Researcher: The target is the cyanophage baseplate Pam3 plug gp18 domain-containing protein, possibly just one domain of it, and the binder is a nanobody.

Target: MLELSLEKLKAQSFSVSLDNQRCDIRLTQYSSFLYMDLTVDGRPVMQGVPCLNNNRMVRYAWLGFRGELFFSDLEGNSDPRWEGLGERYRLWYLSEEENVR

Starting nanobody: QVQLQESGGGLVQPGGSLRLSCAASGRTISDYNASWFRQAPGKEREFVAVAFGGGGLTFYADSVQGRFTVSRDDAKNTVYLQMNSLKPEDTAVYYCAIGDGFRTEKGLKYWGQGTQVTVSA

Computed backbone of the complex, before any changes:
């Protein structure tokens, strides 16, 4: 399981290679929720998906992303907010083998 | 405030199976991560598996991946560890723990007393 490094920003974008997948991730804080856009190898996989605590970001295996992304609150049971990114709220990647359904 | 009681340990032959249970009382544990740790004689306590609160996510130590299955029944306030294809190296005291953390002892608030698992011919 791999942690993705985050900045404490209301909006951020970054690219990361995850098991030979070129992933472009955008995180944007709107009101009460942090939202994620995910592009894999230039193809949008999801747009405007709210980040919820301990919930799979990529719900369907047929979307073309191998593995899983999820946020976890290390200090409680709340959904991620920009103020705690990279500290309280961590973004995790599970490889396809680690992603037991 | 929360008490955890592990059960289901015992003596088993290599290749055998056991199912551990961790019953929680005093508070509903559905919002906590529920982890299993183990400690073999003369070794440090090590992470085994976690069932994350709320989302149905699980994660396993490499040494048990594919052999062990963690699950939870939040209605019964209970966490399970199904252990298959047991090896002598799995011999340890198994501990249940809950909290906001999951993979290290940091952030795990409540611990059980442990249950012994012995894998021997």
């Amino acid at each position: 399981m791999l942690e993705l490094s985050l900045e404490k920003l209301k909006a951020q974008s970054f690219s990361v290679s995850l098991d030979n997948q070129r992933c472009d991730i955008r995180l944007t804080q709107y009101s009460s929720f942090l939202y994620m856009d995910l592009t894999v190898d230039g193809r949008p996989v999801m747009q405007g998906v709210p980040c919820l605590n301990n919930n799979r970001m990529v719900r369907y295996a047929w979307l073309g992303f191998r593995g899983e992304l999820f946020f976890s609150d290390l200090e409680g049971n709340s959904d991620p907010r920009w103020e705690g990114l990279g500290e309280r709220y961590r973004l995790w990647y599970l490889s396809e083998e680690e992603n037991v359904r | 405030q929360v008490q955890l009681q592990e059960s289901g340990g015992g003596l088993v032959q290599p290749g055998g199976s056991l199912r551990l249970s961790c019953a929680a009382s005093g508070r509903t544990i559905s919002d906590y991560n529920a982890s299993w740790f183990r400690q073999a004689p003369g070794k440090e306590r090590e992470f085994v598996a976690v069932a994350f609160g709320g989302g149905g996510l699980t994660f396993y130590a490499d040494s048990v991946q594919g052999r062990f299955t963690v699950s939870r029944d939040d209605a019964k306030n209970t966490v399970y560890l199904q252990m298959n294809s047991l090896k002598p190296e799995d011999t340890a005291v198994y501990y249940c723990a809950i909290g906001d953390g999951f993979r290290t002892e940091k952030g795990l608030k409540y611990w059980g007393q442990g249950t012994q698992v012995t894998v021997s011919a």

Where do they meet?

Modeller: Numbering each chain sequentially, the site includes the target's Asn54–Arg56 and Leu74–Asn77 loops, strand residues Phe70, Trp92 and Leu94, and Met1 and Glu98. All structures and binding outcomes here are computed predictions, not measurements. Each step edits the reference, the best nanobody so far.

Researcher: True or false: D31S in CDR1 with F52N in CDR2 changes predicted binding very little.

Modeller: False; it deteriorates sharply, leaving no reliable pose. Asp31 hydrogen-bonds to target Asn77, and Phe52 rests against target Asn54 and Phe70. Both replacements are smaller, and losing the ring may remove useful hydrophobic contact.

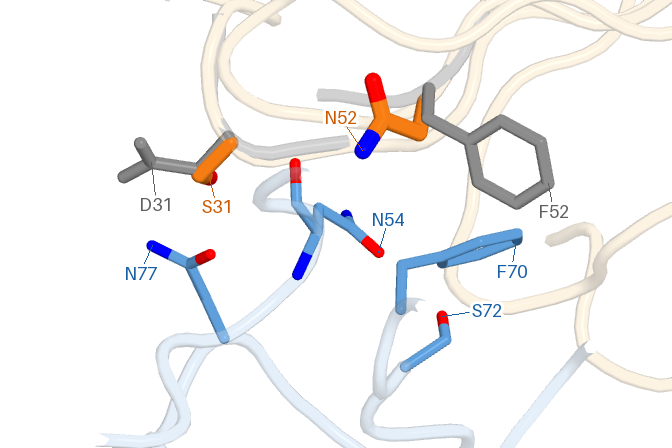
F52N and D31S overlaid on the reference pose near target Asn54, Phe70 and Asn77, with old side chains gray, new ones orange and target residues blue. The close-ups each come from a single predicted structure, whose polar contacts are dashed; some don't hold up in repeat predictions, and the text doesn't count them.

Researcher: Classify the effect of L57I in CDR2 with D100N in CDR3.

Modeller: Predicted binding increases, making this the reference. Ile57 keeps leucine's contacts with target Asn54, Asn55, Arg56 and Phe70. Asn100 adds contact with target Leu74, and its hydrogen bond goes to the backbone of Glu75 instead of Gly76. Removing a negative charge beside that glutamate may help, though neither edit is isolated.

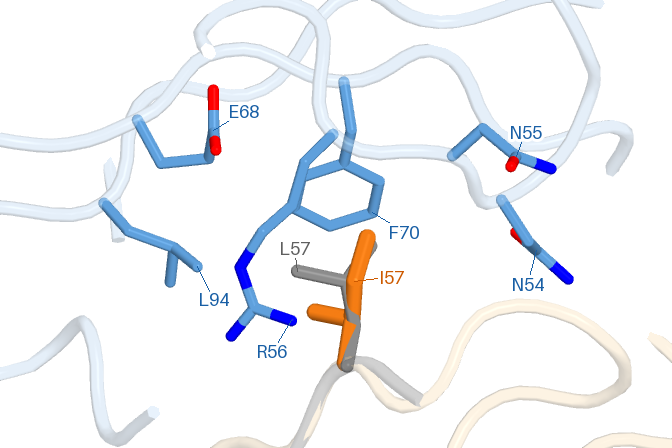
L57I beside target Asn54, Asn55, Arg56 and Phe70.

Researcher: Characterise the outcome of F52H with I57P.

Modeller: Predicted binding is severely impaired, with no dependable pose. Both original residues touch target Asn54 and Phe70. Histidine is more polar than phenylalanine, and proline may distort CDR2.

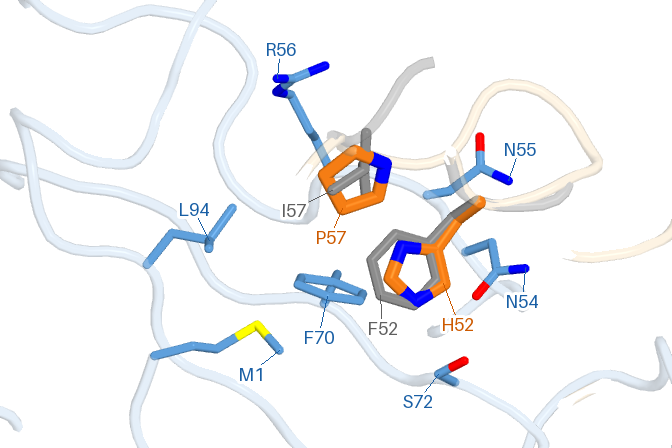
I57P and F52H overlaid on the reference pose near target Asn54, Arg56 and Phe70.

Researcher: True or false: G53L with F59R, both in CDR2, makes little difference.

Modeller: False; predicted binding collapses, and the nanobody cannot be placed reliably. Gly53's backbone hydrogen-bonds to target Asn54, where leucine may crowd it. Arginine brings charge where Phe59 meets target Met1, Leu94 and Glu98, a partly hydrophobic surface.

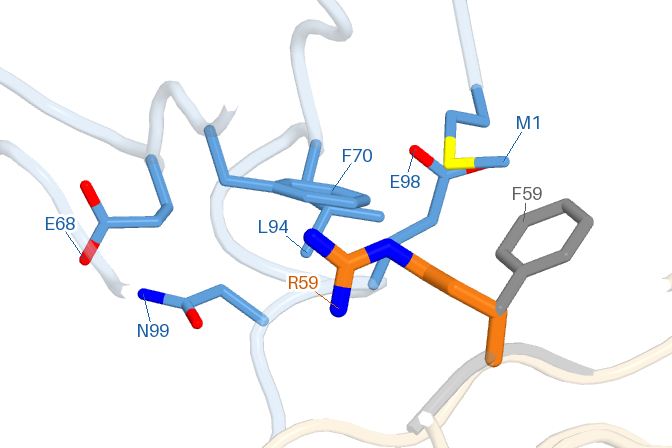
F59R overlaid on the reference pose near target Met1, Leu94 and Glu98.

Researcher: Classify the effect of T58Y, N100G, F102Y and R103K.

Modeller: Predicted binding is essentially unchanged, so the reference stays. Gly100 gives up asparagine's hydrogen bond and only grazes the target loop. Tyr102 keeps target Met1 and Trp92 but loses Leu74. Position 58 remains peripheral, and 103 loses its faint contacts. Elsewhere, the binder's Asp31 loses its hydrogen bond and Ile57 loses target Asn55, while Tyr32 gains target Asn77 and Phe52 gains target Met1 and Ser72, perhaps compensating.

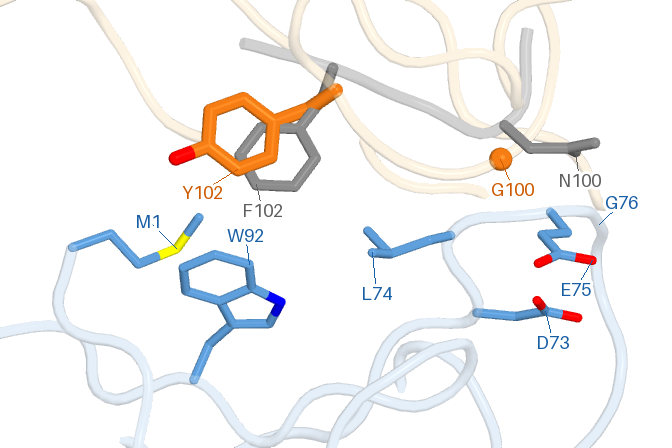
N100G and F102Y near target Met1, Leu74, Glu75 and Trp92.

Researcher: Characterise the outcome of D31G, F59R, G101A and F102Y.

Modeller: Predicted binding is greatly impaired, and the pose is uncertain. Glycine removes the side chain reaching target Asn77, while alanine adds a methyl near target Leu74. Tyr102 is tolerated in the previous step, so suspicion falls more on the others, including the recurring Arg59.

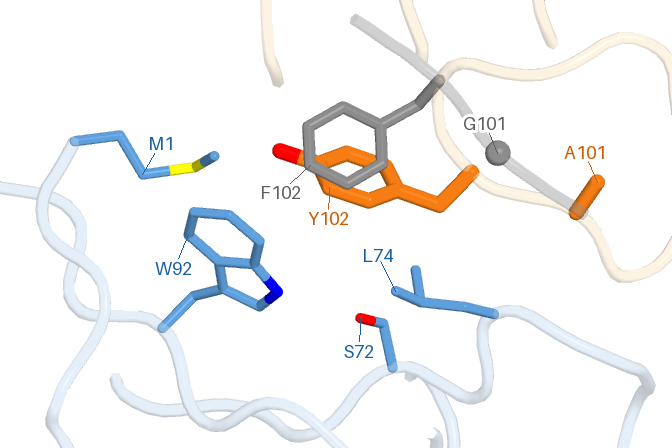
F102Y and G101A near target Met1, Leu74 and Trp92.

Researcher: True or false: N33W in CDR1 with G56H in CDR2 changes little.

Modeller: False; predicted binding drops steeply, with no credible pose. In the reference, Asn33 only brushes target Asn54 and Ser72, and Gly56 brushes target Arg56. Light contact need not mean room for a ring.

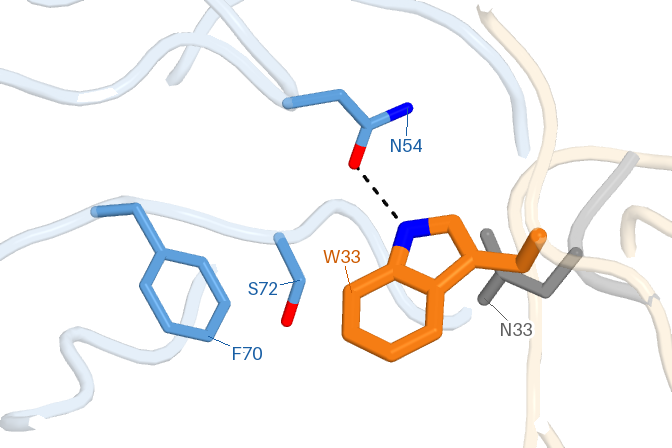
N33W near target Asn54, Phe70 and Ser72.

Researcher: Classify the effect of I57N with N100R.

Modeller: Predicted binding decreases greatly, without a settled pose. Asparagine puts a polar group against target Phe70. Arginine might seem suited to target Glu75, but it replaces a short side chain bonded to that residue's backbone. Either edit could be responsible.

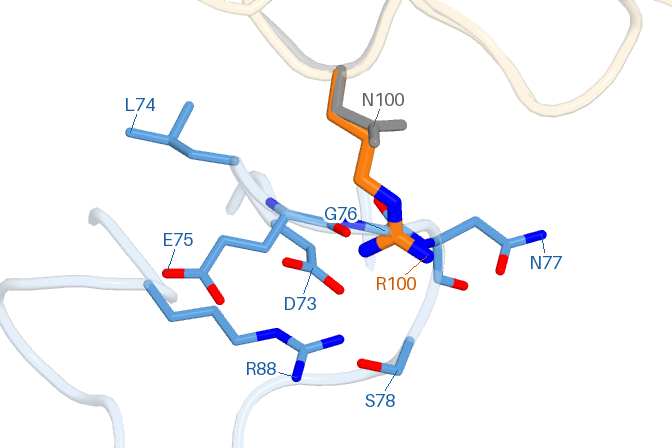
N100R overlaid on the reference pose near target Leu74, Glu75 and Gly76.

Researcher: Characterise the outcome of F52W with G53I.

Modeller: Predicted binding is badly impaired, and no trustworthy pose emerges. Both edits add bulk where the binder meets target Asn54, so crowding is plausible.

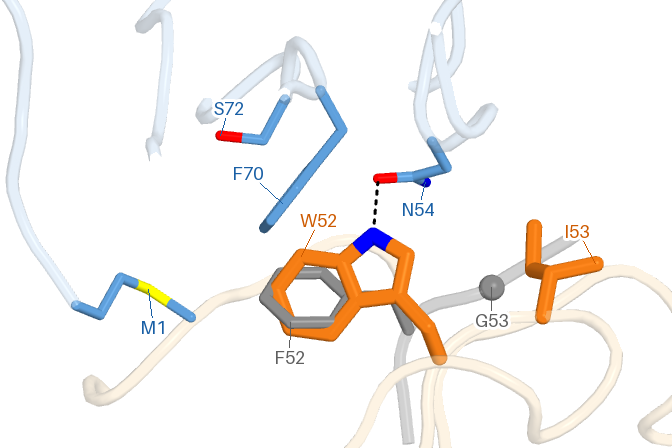
F52W and G53I near target Asn54, Phe70 and Ser72.

Researcher: True or false: G53Y with G56W leaves binding much the same.

Modeller: False; predicted binding is far weaker, with the pose unresolved. These glycines lie by target Asn54 and Arg56, and large rings may obstruct that approach or reshape CDR2.

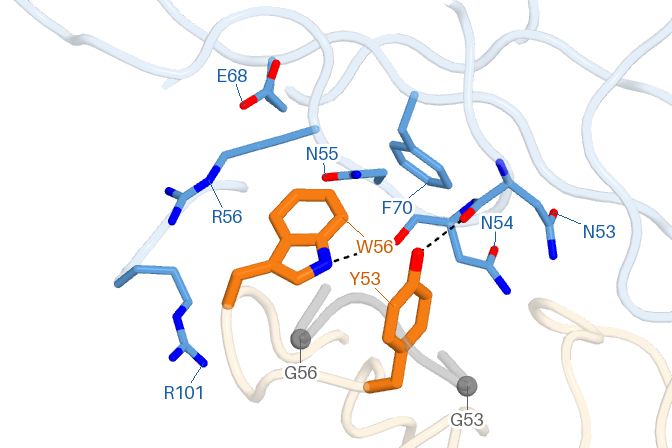
G56W and G53Y near target Asn54, Asn55 and Arg56.

Researcher: Classify the effect of D31N, G55L, G56T and F59Y.

Modeller: Predicted binding decreases sharply, again without a reliable pose. The edits facing target Asn77 and Leu94, at 31 and 59, are conservative. The others replace glycines skimming target Asn54 and Arg56, possibly restricting the binder's loop, but the contacts identify no culprit.

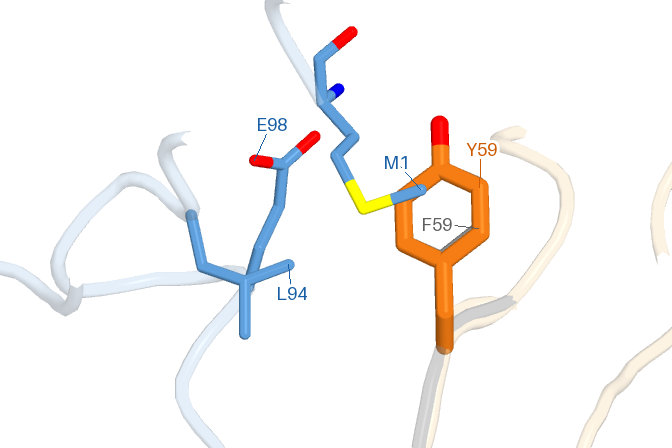
F59Y overlaid on the reference pose near target Met1, Leu94 and Glu98.

Researcher: Characterise the outcome of D31Y, F52S, G53Y and F102L.

Modeller: Predicted binding is heavily impaired, and placement is uncertain. The binder loses the rings that meet target Phe70 and Trp92, while gaining bulk at its hydrogen-bonding positions by target Asn77 and Asn54.

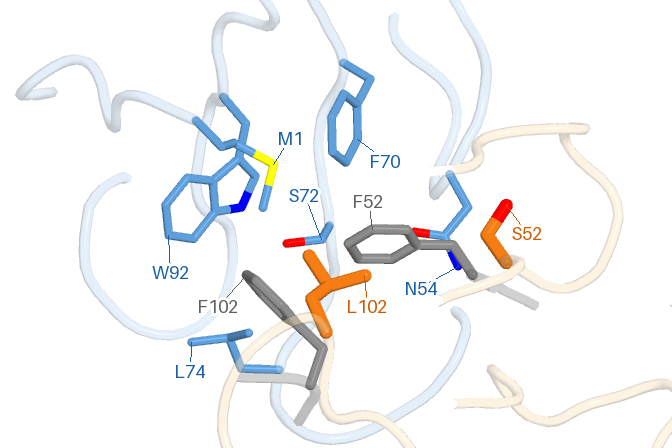
F102L and F52S near target Phe70, Leu74 and Trp92.

Researcher: True or false: F52H with F102I has little effect.

Modeller: False; predicted binding falls drastically, with no convincing pose. Histidine again adds polarity beside target Phe70. Isoleucine is hydrophobic, but may not span target Met1, Leu74 and Trp92 as a flat ring does.

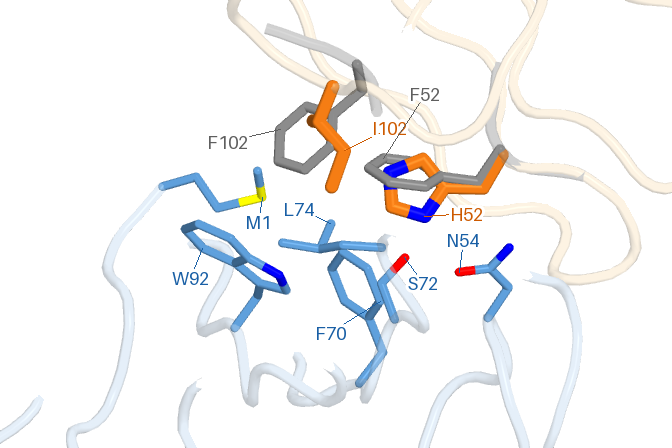
F102I and F52H overlaid on the reference pose near target Phe70, Leu74 and Trp92.

Researcher: Classify the effect of I57Y with F102A.

Modeller: Predicted binding decreases steeply, and no firm pose remains. Tyrosine may be too large between target Arg56 and Phe70, while alanine removes most of the side chain touching target Trp92.

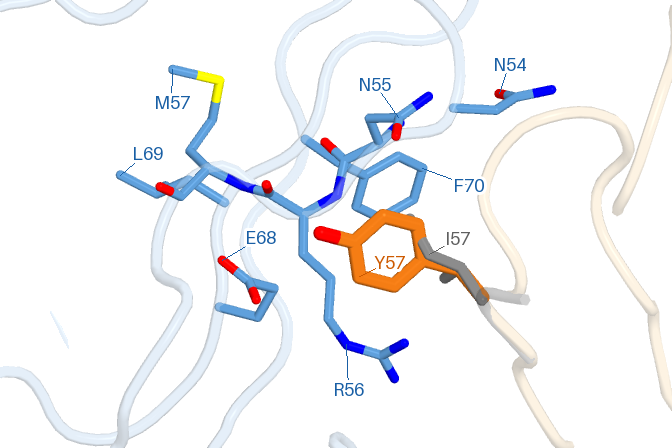
I57Y overlaid on the reference pose near target Asn54, Arg56 and Phe70.

Researcher: Characterise the outcome of F59N with N100F.

Modeller: Predicted binding improves, and this becomes the reference. Asn59 keeps target Met1 but gives up Leu94 and Glu98. Phe100 lies against target Leu74, Glu75 and Gly76 without asparagine's hydrogen bond, and the binder's Arg103 gains contact with target Met1. A broad ring covering that loop may outweigh the losses.

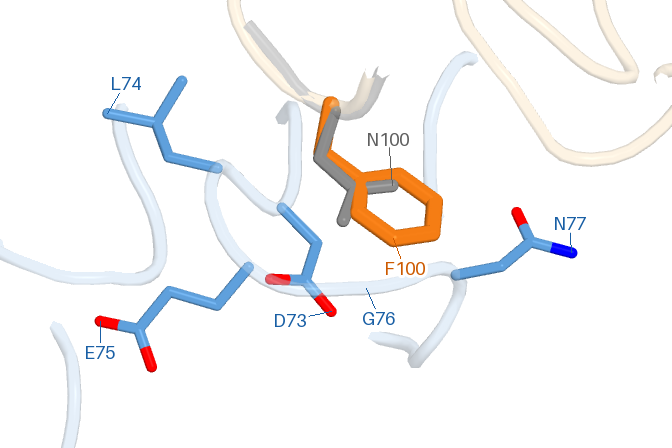
N100F beside target Leu74, Glu75 and Gly76.

Researcher: True or false: G53T, N59A, F100W and G101D together change little.

Modeller: False; predicted binding improves, giving a new reference. Thr53 retains the backbone hydrogen bond to target Asn54, so glycine is not required there. Ala59 still touches target Met1, and Trp100 covers the same loop as phenylalanine. Asp101 now rests against target Leu74, with a hydrogen bond between their backbones.

Elsewhere, the binder's Asn33 and Gly55 gain hydrogen bonds to target Asn54, and Gln65 reaches target Glu98. Asp31 leaves target Asn77, and Gly56 loses a backbone bond to target Arg56. No single edit can take the credit.

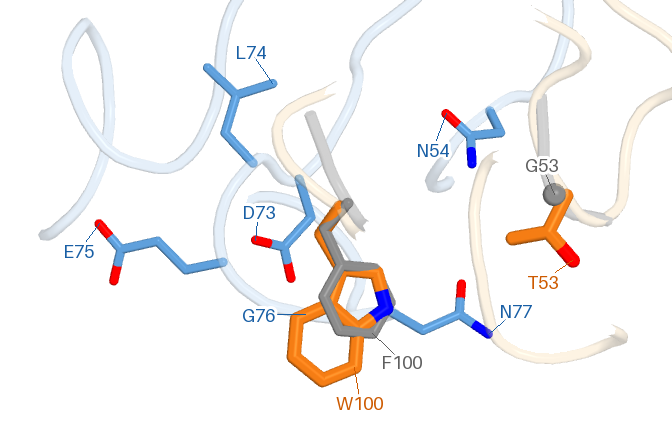
F100W and G53T near target Asn54, Leu74, Glu75 and Gly76.

Researcher: Classify the effect of F52W with F102R.

Modeller: Predicted binding decreases greatly, leaving no dependable pose. Tryptophan may overfill Phe52's place against target Asn54, Phe70 and Ser72, and arginine puts charge among target Met1, Leu74 and Trp92.

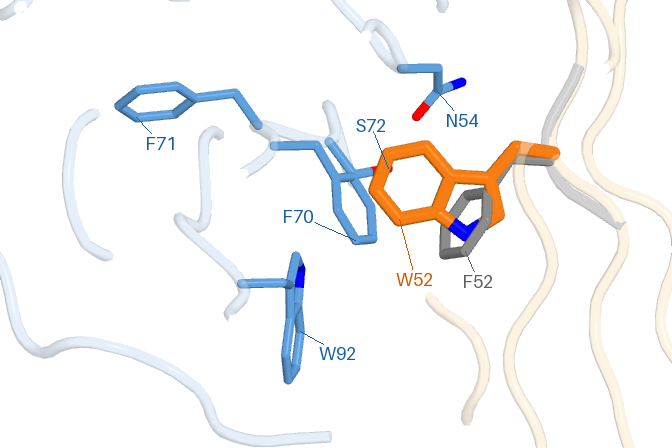
F52W overlaid on the reference pose near target Asn54, Phe70 and Ser72.

Researcher: Which design comes out best?

Modeller: The one carrying G53T, L57I, F59A, D100W and G101D. It is predicted to bind far better than the start, with a confidently modelled interface.

Final sequence: QVQLQESGGGLVQPGGSLRLSCAASGRTISDYNASWFRQAPGKEREFVAVAFTGGGITAYADSVQGRFTVSRDDAKNTVYLQMNSLKPEDTAVYYCAIGWDFRTEKGLKYWGQGTQVTVSA

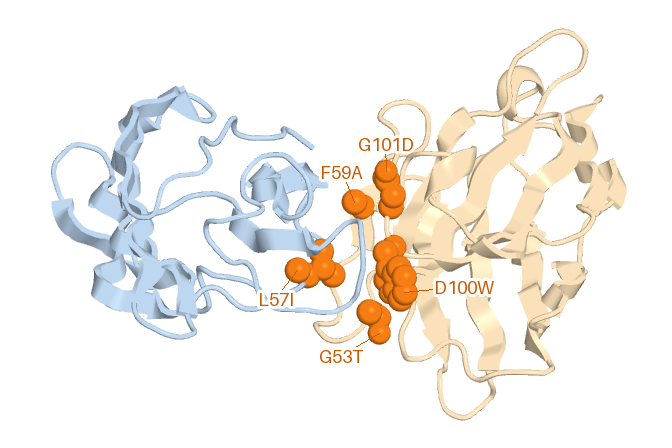
The final complex, with the target pale blue, the binder pale orange and side chains differing from the start as orange spheres.

Researcher: What does this target want from a binder?

Modeller: The predictions favor Phe52 and an aliphatic residue at 57 against target Phe70, with Asn33 and the backbone at 53 and 55 hydrogen-bonding to target Asn54. In CDR3 they favor a large aromatic at 100 over target Leu74–Gly76, backbone pairing from 101 to target Leu74, and phenylalanine, or possibly tyrosine, at 102 against target Met1 and Trp92. Position 59 can be small, and Asp31's contact appears dispensable.

They argue against replacing Phe52 or the glycines at 55 and 56, large side chains at 33 or 53, proline, asparagine or tyrosine at 57, arginine at 59 or 100, and losing the ring at 102. Those cautions are inferences, since every edit comes with others.